Binder Design Against an HTH AsnC-Type Domain

The target is the HTH asnC-type domain-containing protein, possibly only one domain of it: MNNTDSQILGLLRANARMTITELANTLRISRATVQKRIELMETQGVITGYTIKIQHCLEKDLIRAWMNIRVEGCRASLVIKALRLEPAVQTIHSTNGKWDLLVELHSVDLESFDQTLDRIRNISGISSSETSILLTTYKN
The first template is a 65-residue minibinder: SRRRRRRFRRVLEALDRDEGEVELVVDDGRGHSVVVSADDAALLSERDRALIRRVYEAYERKAAQ

Predicted structure:
């Protein structure tokens, strides 16, 4: 991965509405180069998509949480496979220490959230969990 | 239990007084828990307060079943 690609990605992460001209001027390279690199990264799957962030108060019932999971023995791969099937699961991370996995959950409301927790807790191989509901986000 | 009700009352009092630590912990006794917490109730938005209240009410309903 070259330095130009990384710089373009950094700028787009901060502001995906930056124009080709703005990117080119900021990086001091030609517009043609910027356009070619972006198109290549999109084609190769380096850029997998674009999205928007909205104000959390507009999603009044949305529940966001982090779930720490302890897994029995060497059953992590089975647990991860089951977690990937859950629509509320946004990310799955391995961790060290007391917990084995850290999972980010998004549910449309509290009822859906509770049902998701029940299903996850019943996955064979999970011995314990602690779910922290996220409140105000100070940086998105 | 009486201890659980005291903790819940403290959460509601902290929210009403706009001060102090807020911690709501619901434990199923089988190794799984849900936590909502804030170090200072004064930093909670109205959305956060509503969410904490909804979580409390949901678990009040389950305890009544």
């Amino acid at each position: 991965m070259n330095n130009t690609d990384s710089q373009i990605l950094g700028l787009l992460r901060a502001n995906a509405r930056m124009t080709i001209t703005e990117l080119a001027n900021t990086l001091r390279i030609s517009r043609a180069t910027v356009q070619k690199r972006i198109e290549l990264m999109e084609t190769q799957g380096v850029i997998t998509g674009y999205t928007i962030k909205i104000q959390h108060c507009l999603e009044k019932d949305l529940i966001r949480a982090w779930m720490n999971i302890r897994v029995e023995g060497c059953r992590a791969s089975l647990v991860i496979k089951a977690l990937r099937l859950e629509p509320a699961v946004q990310t799955i991370h391995s961790t060290n220490g007391k917990w084995d996995l850290l999972v980010e959950l998004h549910s449309v409301d509290l009822e859906s959230f509770d049902q998701t927790l029940d299903r996850i807790r019943n996955i064979s191989g999970i011995s314990s969990s602690e779910t922290s509901i996220l409140l105000t986000t100070y940086k998105n | 239990s009486r201890r659980r009700r005291r903790r819940f009352r403290r959460v509601l009092e902290a929210l009403d007084r706009d001060e102090g630590e807020v911690e709501l912990v619901v434990d199923d006794g089988r190794g799984h828990s849900v936590v909502v917490s804030a170090d200072d109730a004064a930093l909670l938005s109205e959305r956060d307060r509503a969410l904490i209240r909804r979580v409390y009410e949901a678990y009040e309903r389950k305890a009544a079943q």
Every structure and every binding effect described here is computed, not measured, so read each one as a prediction.

Problem 1: The first candidate carries Val36Leu/Leu43Arg/Leu51Ser. Residue 36 sits in the binder's strand 2, 43 in a loop and 51 in helix 2. How does this variant fare against the target compared with the template?

Solution: It is predicted to fare far worse, so the template stays as it is. In the template, Val36 packs against target Ile133 and Leu135, Leu51 against target Ile133, and Leu43 only grazes target Tyr138. The model gives no reliable placement for the variant, so its contacts can't be compared. Putting a charged and a polar side chain in place of two greasy ones may contribute, but the three replacements can't be separated.

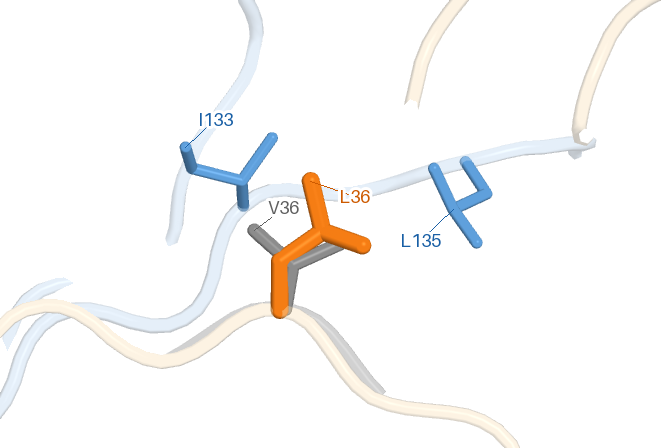
Close-up of Val36Leu, with the old side chain in gray, the new one in orange and target Ile133 and Leu135 in blue. Dashes in these pictures mark polar contacts in a single prediction; the text counts only contacts that most of the models share.

Problem 2: The next candidate has one replacement, Ala58Phe, in helix 2. Is it an upgrade over the template for binding?

Solution: Yes, it is a predicted upgrade, and a large one; Phe58 joins the template. Ala58 hardly meets target Leu110, whereas Phe58 packs against target Leu110, Glu111 and Asp114. Binder Val55 also gains packing on target Ile133, and Lys62 on target Asp114. A likely reason is size: the large aromatic ring covers a surface that alanine is too small to reach.

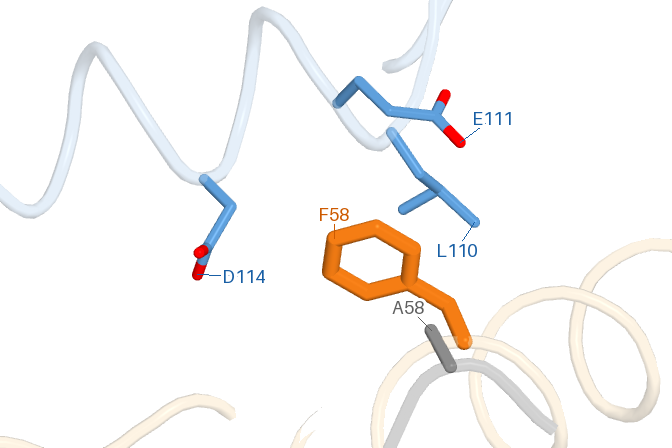
Close-up of Ala58Phe with target Leu110, Glu111 and Asp114.

Problem 3: Ser45Gln changes a loop residue just before helix 2. Is predicted binding diminished in this variant?

Solution: No, it is expected to be undiminished, at about the template's level, and the template is kept. Ser45 lies near target Thr136 with little contact. Gln45 hydrogen-bonds to that threonine and packs against it, and binder Asp48 packs there too. The added polar contact seems to bring little net gain.

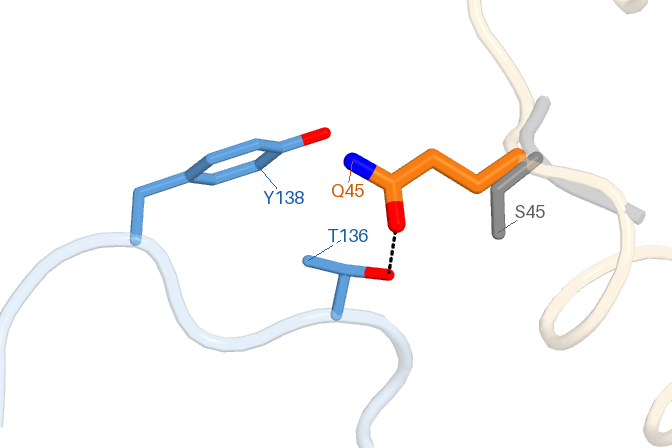
Close-up of Ser45Gln with target Thr136 and Tyr138.

Problem 4: Ser37Ala removes a hydroxyl group near the end of strand 2. How does the variant fare against the target compared with the template?

Solution: It is predicted to fare about equally, and the template does not change. Both Ser37 and Ala37 make only slight contact with target Leu135, so the hydroxyl is probably not needed for binding.

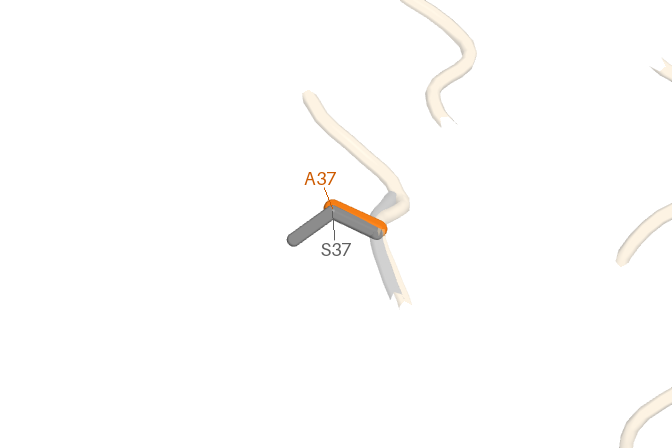
Close-up of Ser37Ala, with no target residue close enough to be drawn.

Problem 5: Val34Phe puts a large aromatic side chain in the middle of strand 2. Is it an upgrade over the template for binding?

Solution: No, it is a predicted downgrade, and a severe one; Val34 stays. Val34 packs on target Ile133. Phe34 keeps that contact and adds target Phe113 and Thr131, yet binder Val35 loses its packing on target Glu130 and Val36 its packing on target Leu135. The ring is probably too bulky here, gaining contacts of its own while disturbing its neighbors'.

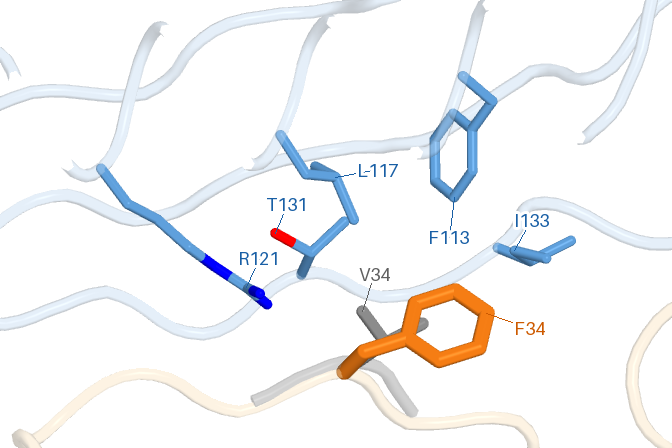
Close-up of Val34Phe with target Phe113, Leu117, Arg121, Thr131 and Ile133.

Problem 6: Arg47Lys, in helix 2, exchanges one positively charged side chain for another. Is predicted binding diminished?

Solution: No, it is expected to hold at about the same level, and the template keeps Arg47. Arg47 packs on target Cys57 and its side chain hydrogen-bonds to the backbone of target Glu59. Lys47 gives up both contacts but forms a salt bridge with target Asp61. The shared positive charge may explain why the trade comes out even.

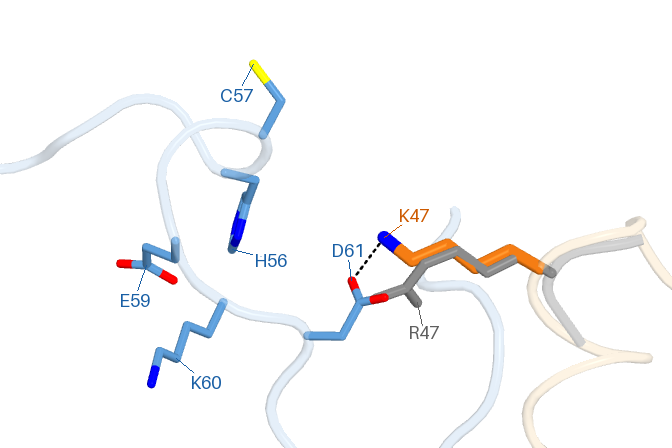
Close-up of Arg47Lys with target His56, Cys57, Glu59, Lys60 and Asp61.

Problem 7: Val55Phe enlarges a greasy side chain in helix 2. How does the variant fare against the target compared with the template?

Solution: It is predicted to fare worse, so Val55 remains. The contacts don't show why: valine and phenylalanine both pack on target Leu110 and Ile133, and binder Arg47 even gains a hydrogen bond to the backbone of target Leu62. One possibility is that the larger ring fits less comfortably in the same place.

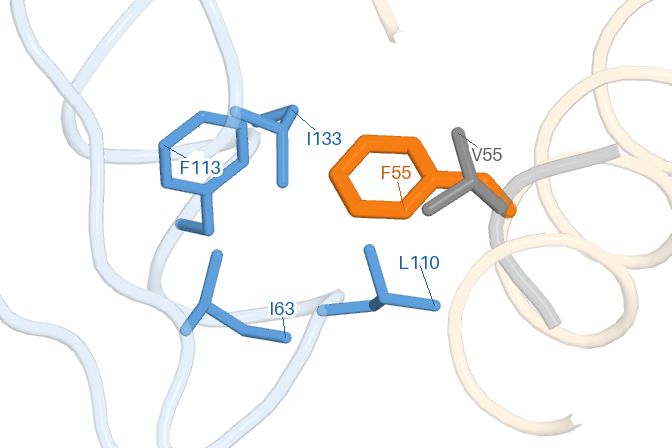
Close-up of Val55Phe with target Ile63, Leu110, Phe113 and Ile133.

Problem 8: Asp48Asn, in helix 2, removes a negative charge while barely changing the side chain's size. Is it an upgrade over the template for binding?

Solution: No, it is a predicted sideways move, and Asp48 is retained. Asp48 packs on target Leu135, and its side chain hydrogen-bonds to both the side chain and the backbone of target Thr136. Asn48 keeps the packing and the side-chain bond but loses the one to the backbone. Binder Val36 also loses its packing on target Leu135. The polar group seems to matter more than the charge.

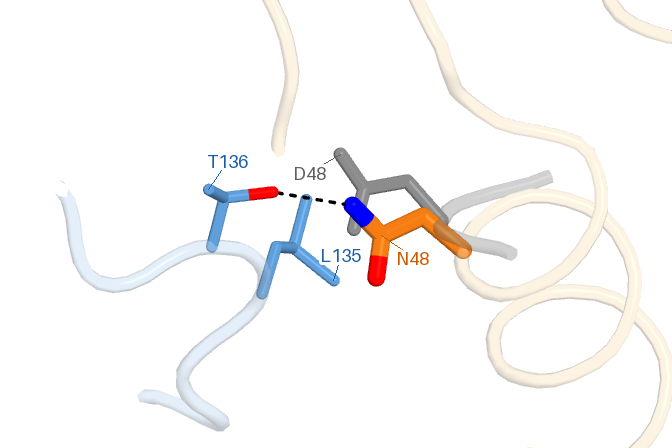
Close-up of Asp48Asn with target Leu135 and Thr136.

Problem 9: This candidate combines His32Asn/Ser33Val/Phe58Met, two replacements in strand 2 and one in helix 2. Is predicted binding diminished?

Solution: Yes, it is predicted to be diminished, and none of the three is adopted. Asn32 keeps His32's hydrogen bonds to target Ser129 and its packing on target Arg121, but loses target Ser128. Val33 keeps its backbone bonds to target Ser129 and Thr131 and adds packing on target Glu130. Met58 keeps target Leu110 and Asp114 but loses Glu111. Losing the aromatic ring at 58 may hurt, though the set can't assign blame to any one replacement.

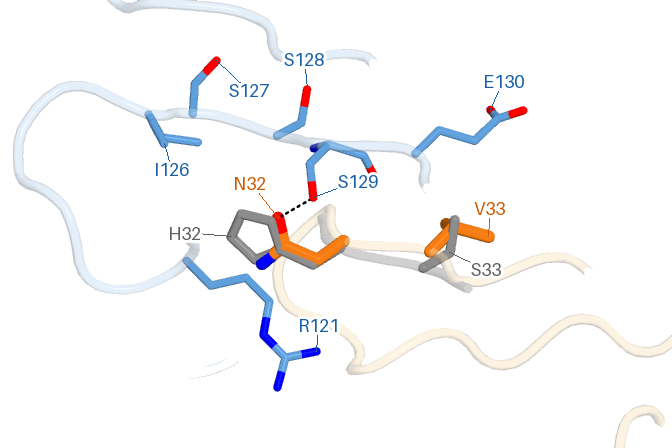
Close-up of His32Asn and Ser33Val with target Arg121, Ile126, Ser127, Ser128, Ser129 and Glu130.

Problem 10: Ser33Thr adds a methyl group in strand 2. How does the variant fare against the target compared with the template?

Solution: It is predicted to fare about equally, so Ser33 stays. Either residue makes backbone-to-backbone hydrogen bonds with target Ser129 and Thr131. Those bonds don't depend on the side chain, which probably explains the tolerance.

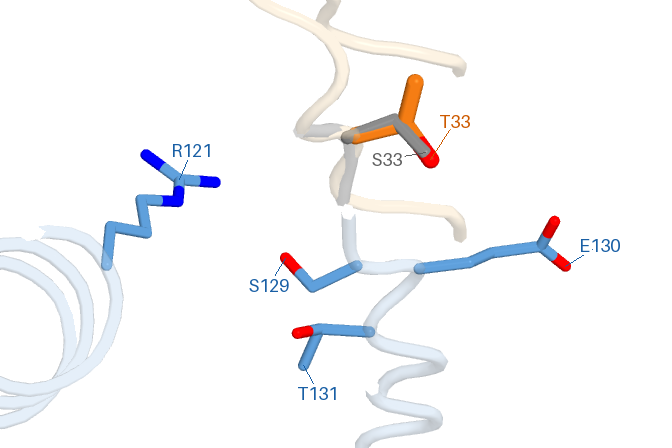
Close-up of Ser33Thr with target Arg121, Ser129, Glu130 and Thr131.

Problem 11: Arg30Lys is a like-for-like charge replacement in the loop before strand 2. Is it an upgrade over the template for binding?

Solution: No, it is another predicted sideways move, and the template is unaltered. Arg30 makes only faint contact with target Asn122 and Ser127, and Lys30 only with Ser127. With so little contact to begin with, there is probably little to lose.

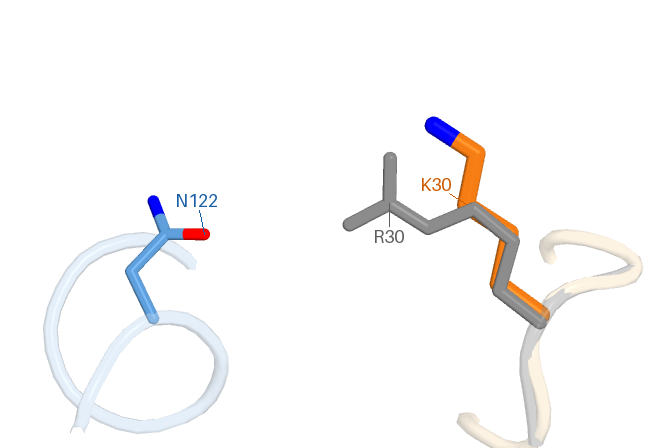
Close-up of Arg30Lys with target Asn122.

Problem 12: Arg54Phe replaces a charged side chain in helix 2 with an aromatic one. Is predicted binding diminished?

Solution: No, it is expected to be undiminished, at about the same level, and Arg54 is kept. Arg54 forms a salt bridge with target Asp61; Phe54 instead packs on target Leu110. A greasy contact appears to make up for the lost charge pair.

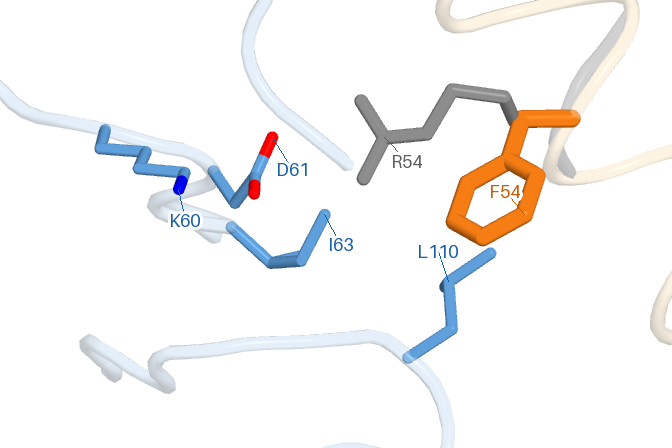
Close-up of Arg54Phe with target Lys60, Asp61, Ile63 and Leu110.

Problem 13: Val35Ala trims a side chain in strand 2. How does the variant fare against the target compared with the template?

Solution: It is predicted to fare about equally, and Val35 stays. Ala35 loses the packing on target Glu130 but keeps the backbone hydrogen bonds to target Thr131 and Ile133. Neighboring binder Val34 gains packing on target Phe113, Leu117 and Thr131, which may offset the loss.

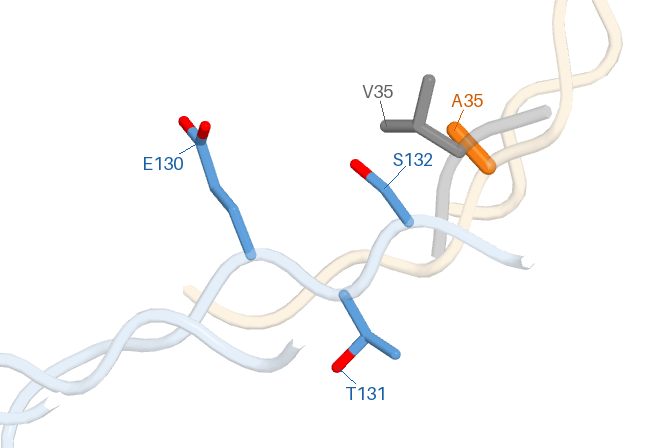
Close-up of Val35Ala with target Glu130, Thr131 and Ser132.

Problem 14: Arg2Ala/Arg7Gln/Asp18Asn changes two residues in helix 1 and one in a loop. Is it an upgrade over the template for binding?

Solution: Yes, it is a predicted upgrade, and all three replacements join the template. None of these positions touches the target steadily, before or after. The one contact gained is a hydrogen bond from the backbone of binder Leu43 to target Tyr138. The contacts don't explain how such distant changes help, and the credit can't be divided.

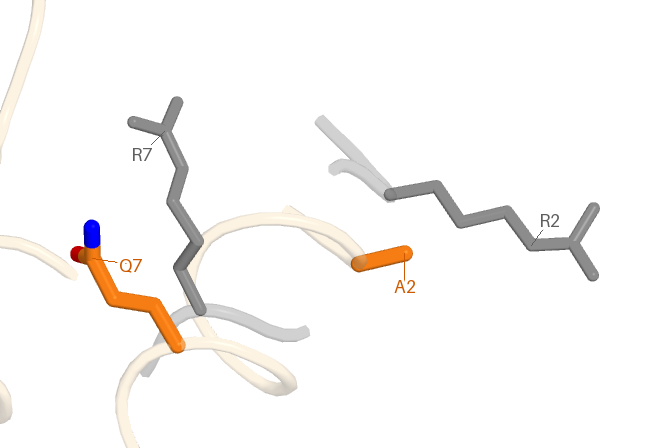
Close-up of Arg2Ala and Arg7Gln, with no target residue close enough to be drawn.

Problem 15: Arg3Glu/Glu13Arg/Asp40Asn reverses two charges in helix 1 and removes one in a loop. Is predicted binding diminished?

Solution: Yes, it is predicted to be diminished, and the template stands. These positions also lack steady target contact. Binder Leu43 loses its backbone bond to target Tyr138, while Ile52 gains packing on target Leu135. The altered charges may disturb the binder itself, but the contacts can't settle this or single out one replacement.

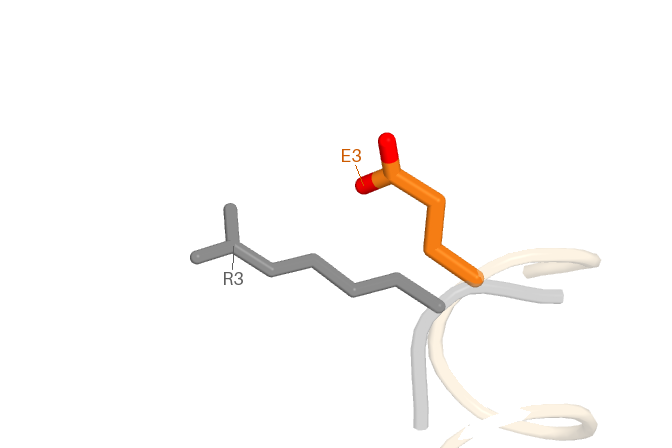
Close-up of Arg3Glu, with no target residue close enough to be drawn.

Problem 16: Val11Ala shortens a greasy side chain in helix 1. How does the variant fare against the target compared with the template?

Solution: It is predicted to fare worse, so Val11 stays. Residue 11 has no steady target contact in either form. Elsewhere, binder Leu43 loses its backbone bond to target Tyr138 and Tyr59 its packing on target Asp114, while Ile52 gains target Leu135. The smaller side chain may support the binder's own fold less well.

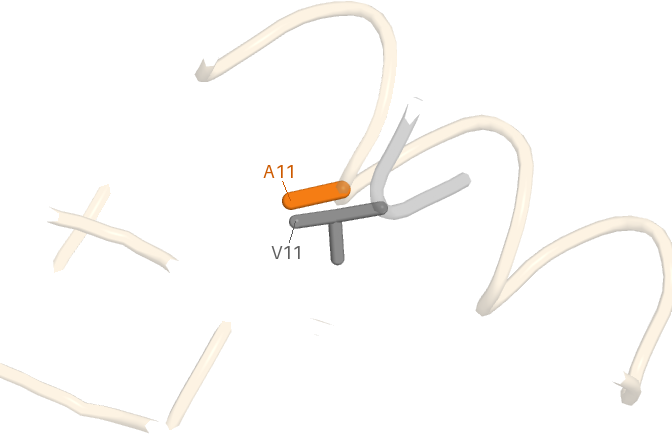
Close-up of Val11Ala, with no target residue close enough to be drawn.

The overall best is the starting design plus Ala58Phe and Arg2Ala/Arg7Gln/Asp18Asn, predicted to bind far better than the start: SARRRRQFRRVLEALDRNEGEVELVVDDGRGHSVVVSADDAALLSERDRALIRRVYEFYERKAAQ

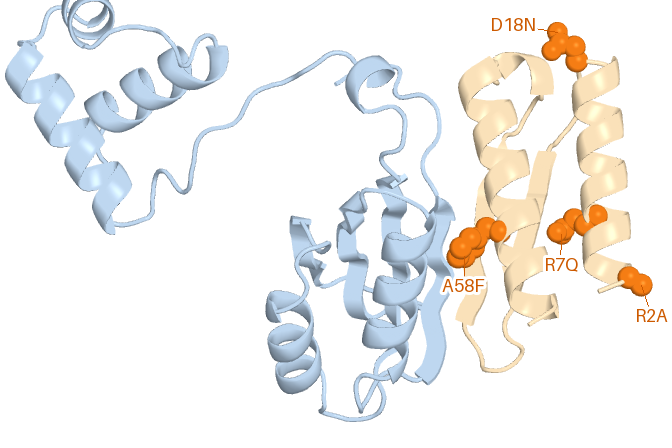
The whole final complex, target in pale blue and binder in pale orange, with the side chains that differ from the start as orange spheres.

What does this target want from a binder? The predictions favor a strand, binder residues 31 to 35, whose backbone bonds to target Ser129, Thr131 and Ile133. With that pairing kept, Ser33Thr and Val35Ala cost little. Position 34 wants a compact greasy side chain against target Ile133, and phenylalanine is best avoided there. Position 55 likewise favors valine over phenylalanine.

Position 58 is where bulk pays: phenylalanine covers target Leu110, Glu111 and Asp114 far better than alanine. Methionine there is unresolved, since it was tried only alongside changes at 32 and 33. Nearby, Lys62 pairs its positive charge with target Asp114 and Asp118, and Tyr59 hydrogen-bonds to Asp114; replacements at these two are untested.

Several positions are flexible: 47 accepts arginine or lysine, 48 aspartate or asparagine, 45 serine or glutamine, and 54 arginine or phenylalanine. Avoid the combination Val36Leu/Leu43Arg/Leu51Ser, though which member does the harm is unknown. Finally, residues far from the target still count: the predictions favor keeping Val11 and treating charge changes in helix 1 with care, because one set helps, another hurts, and the contacts explain neither.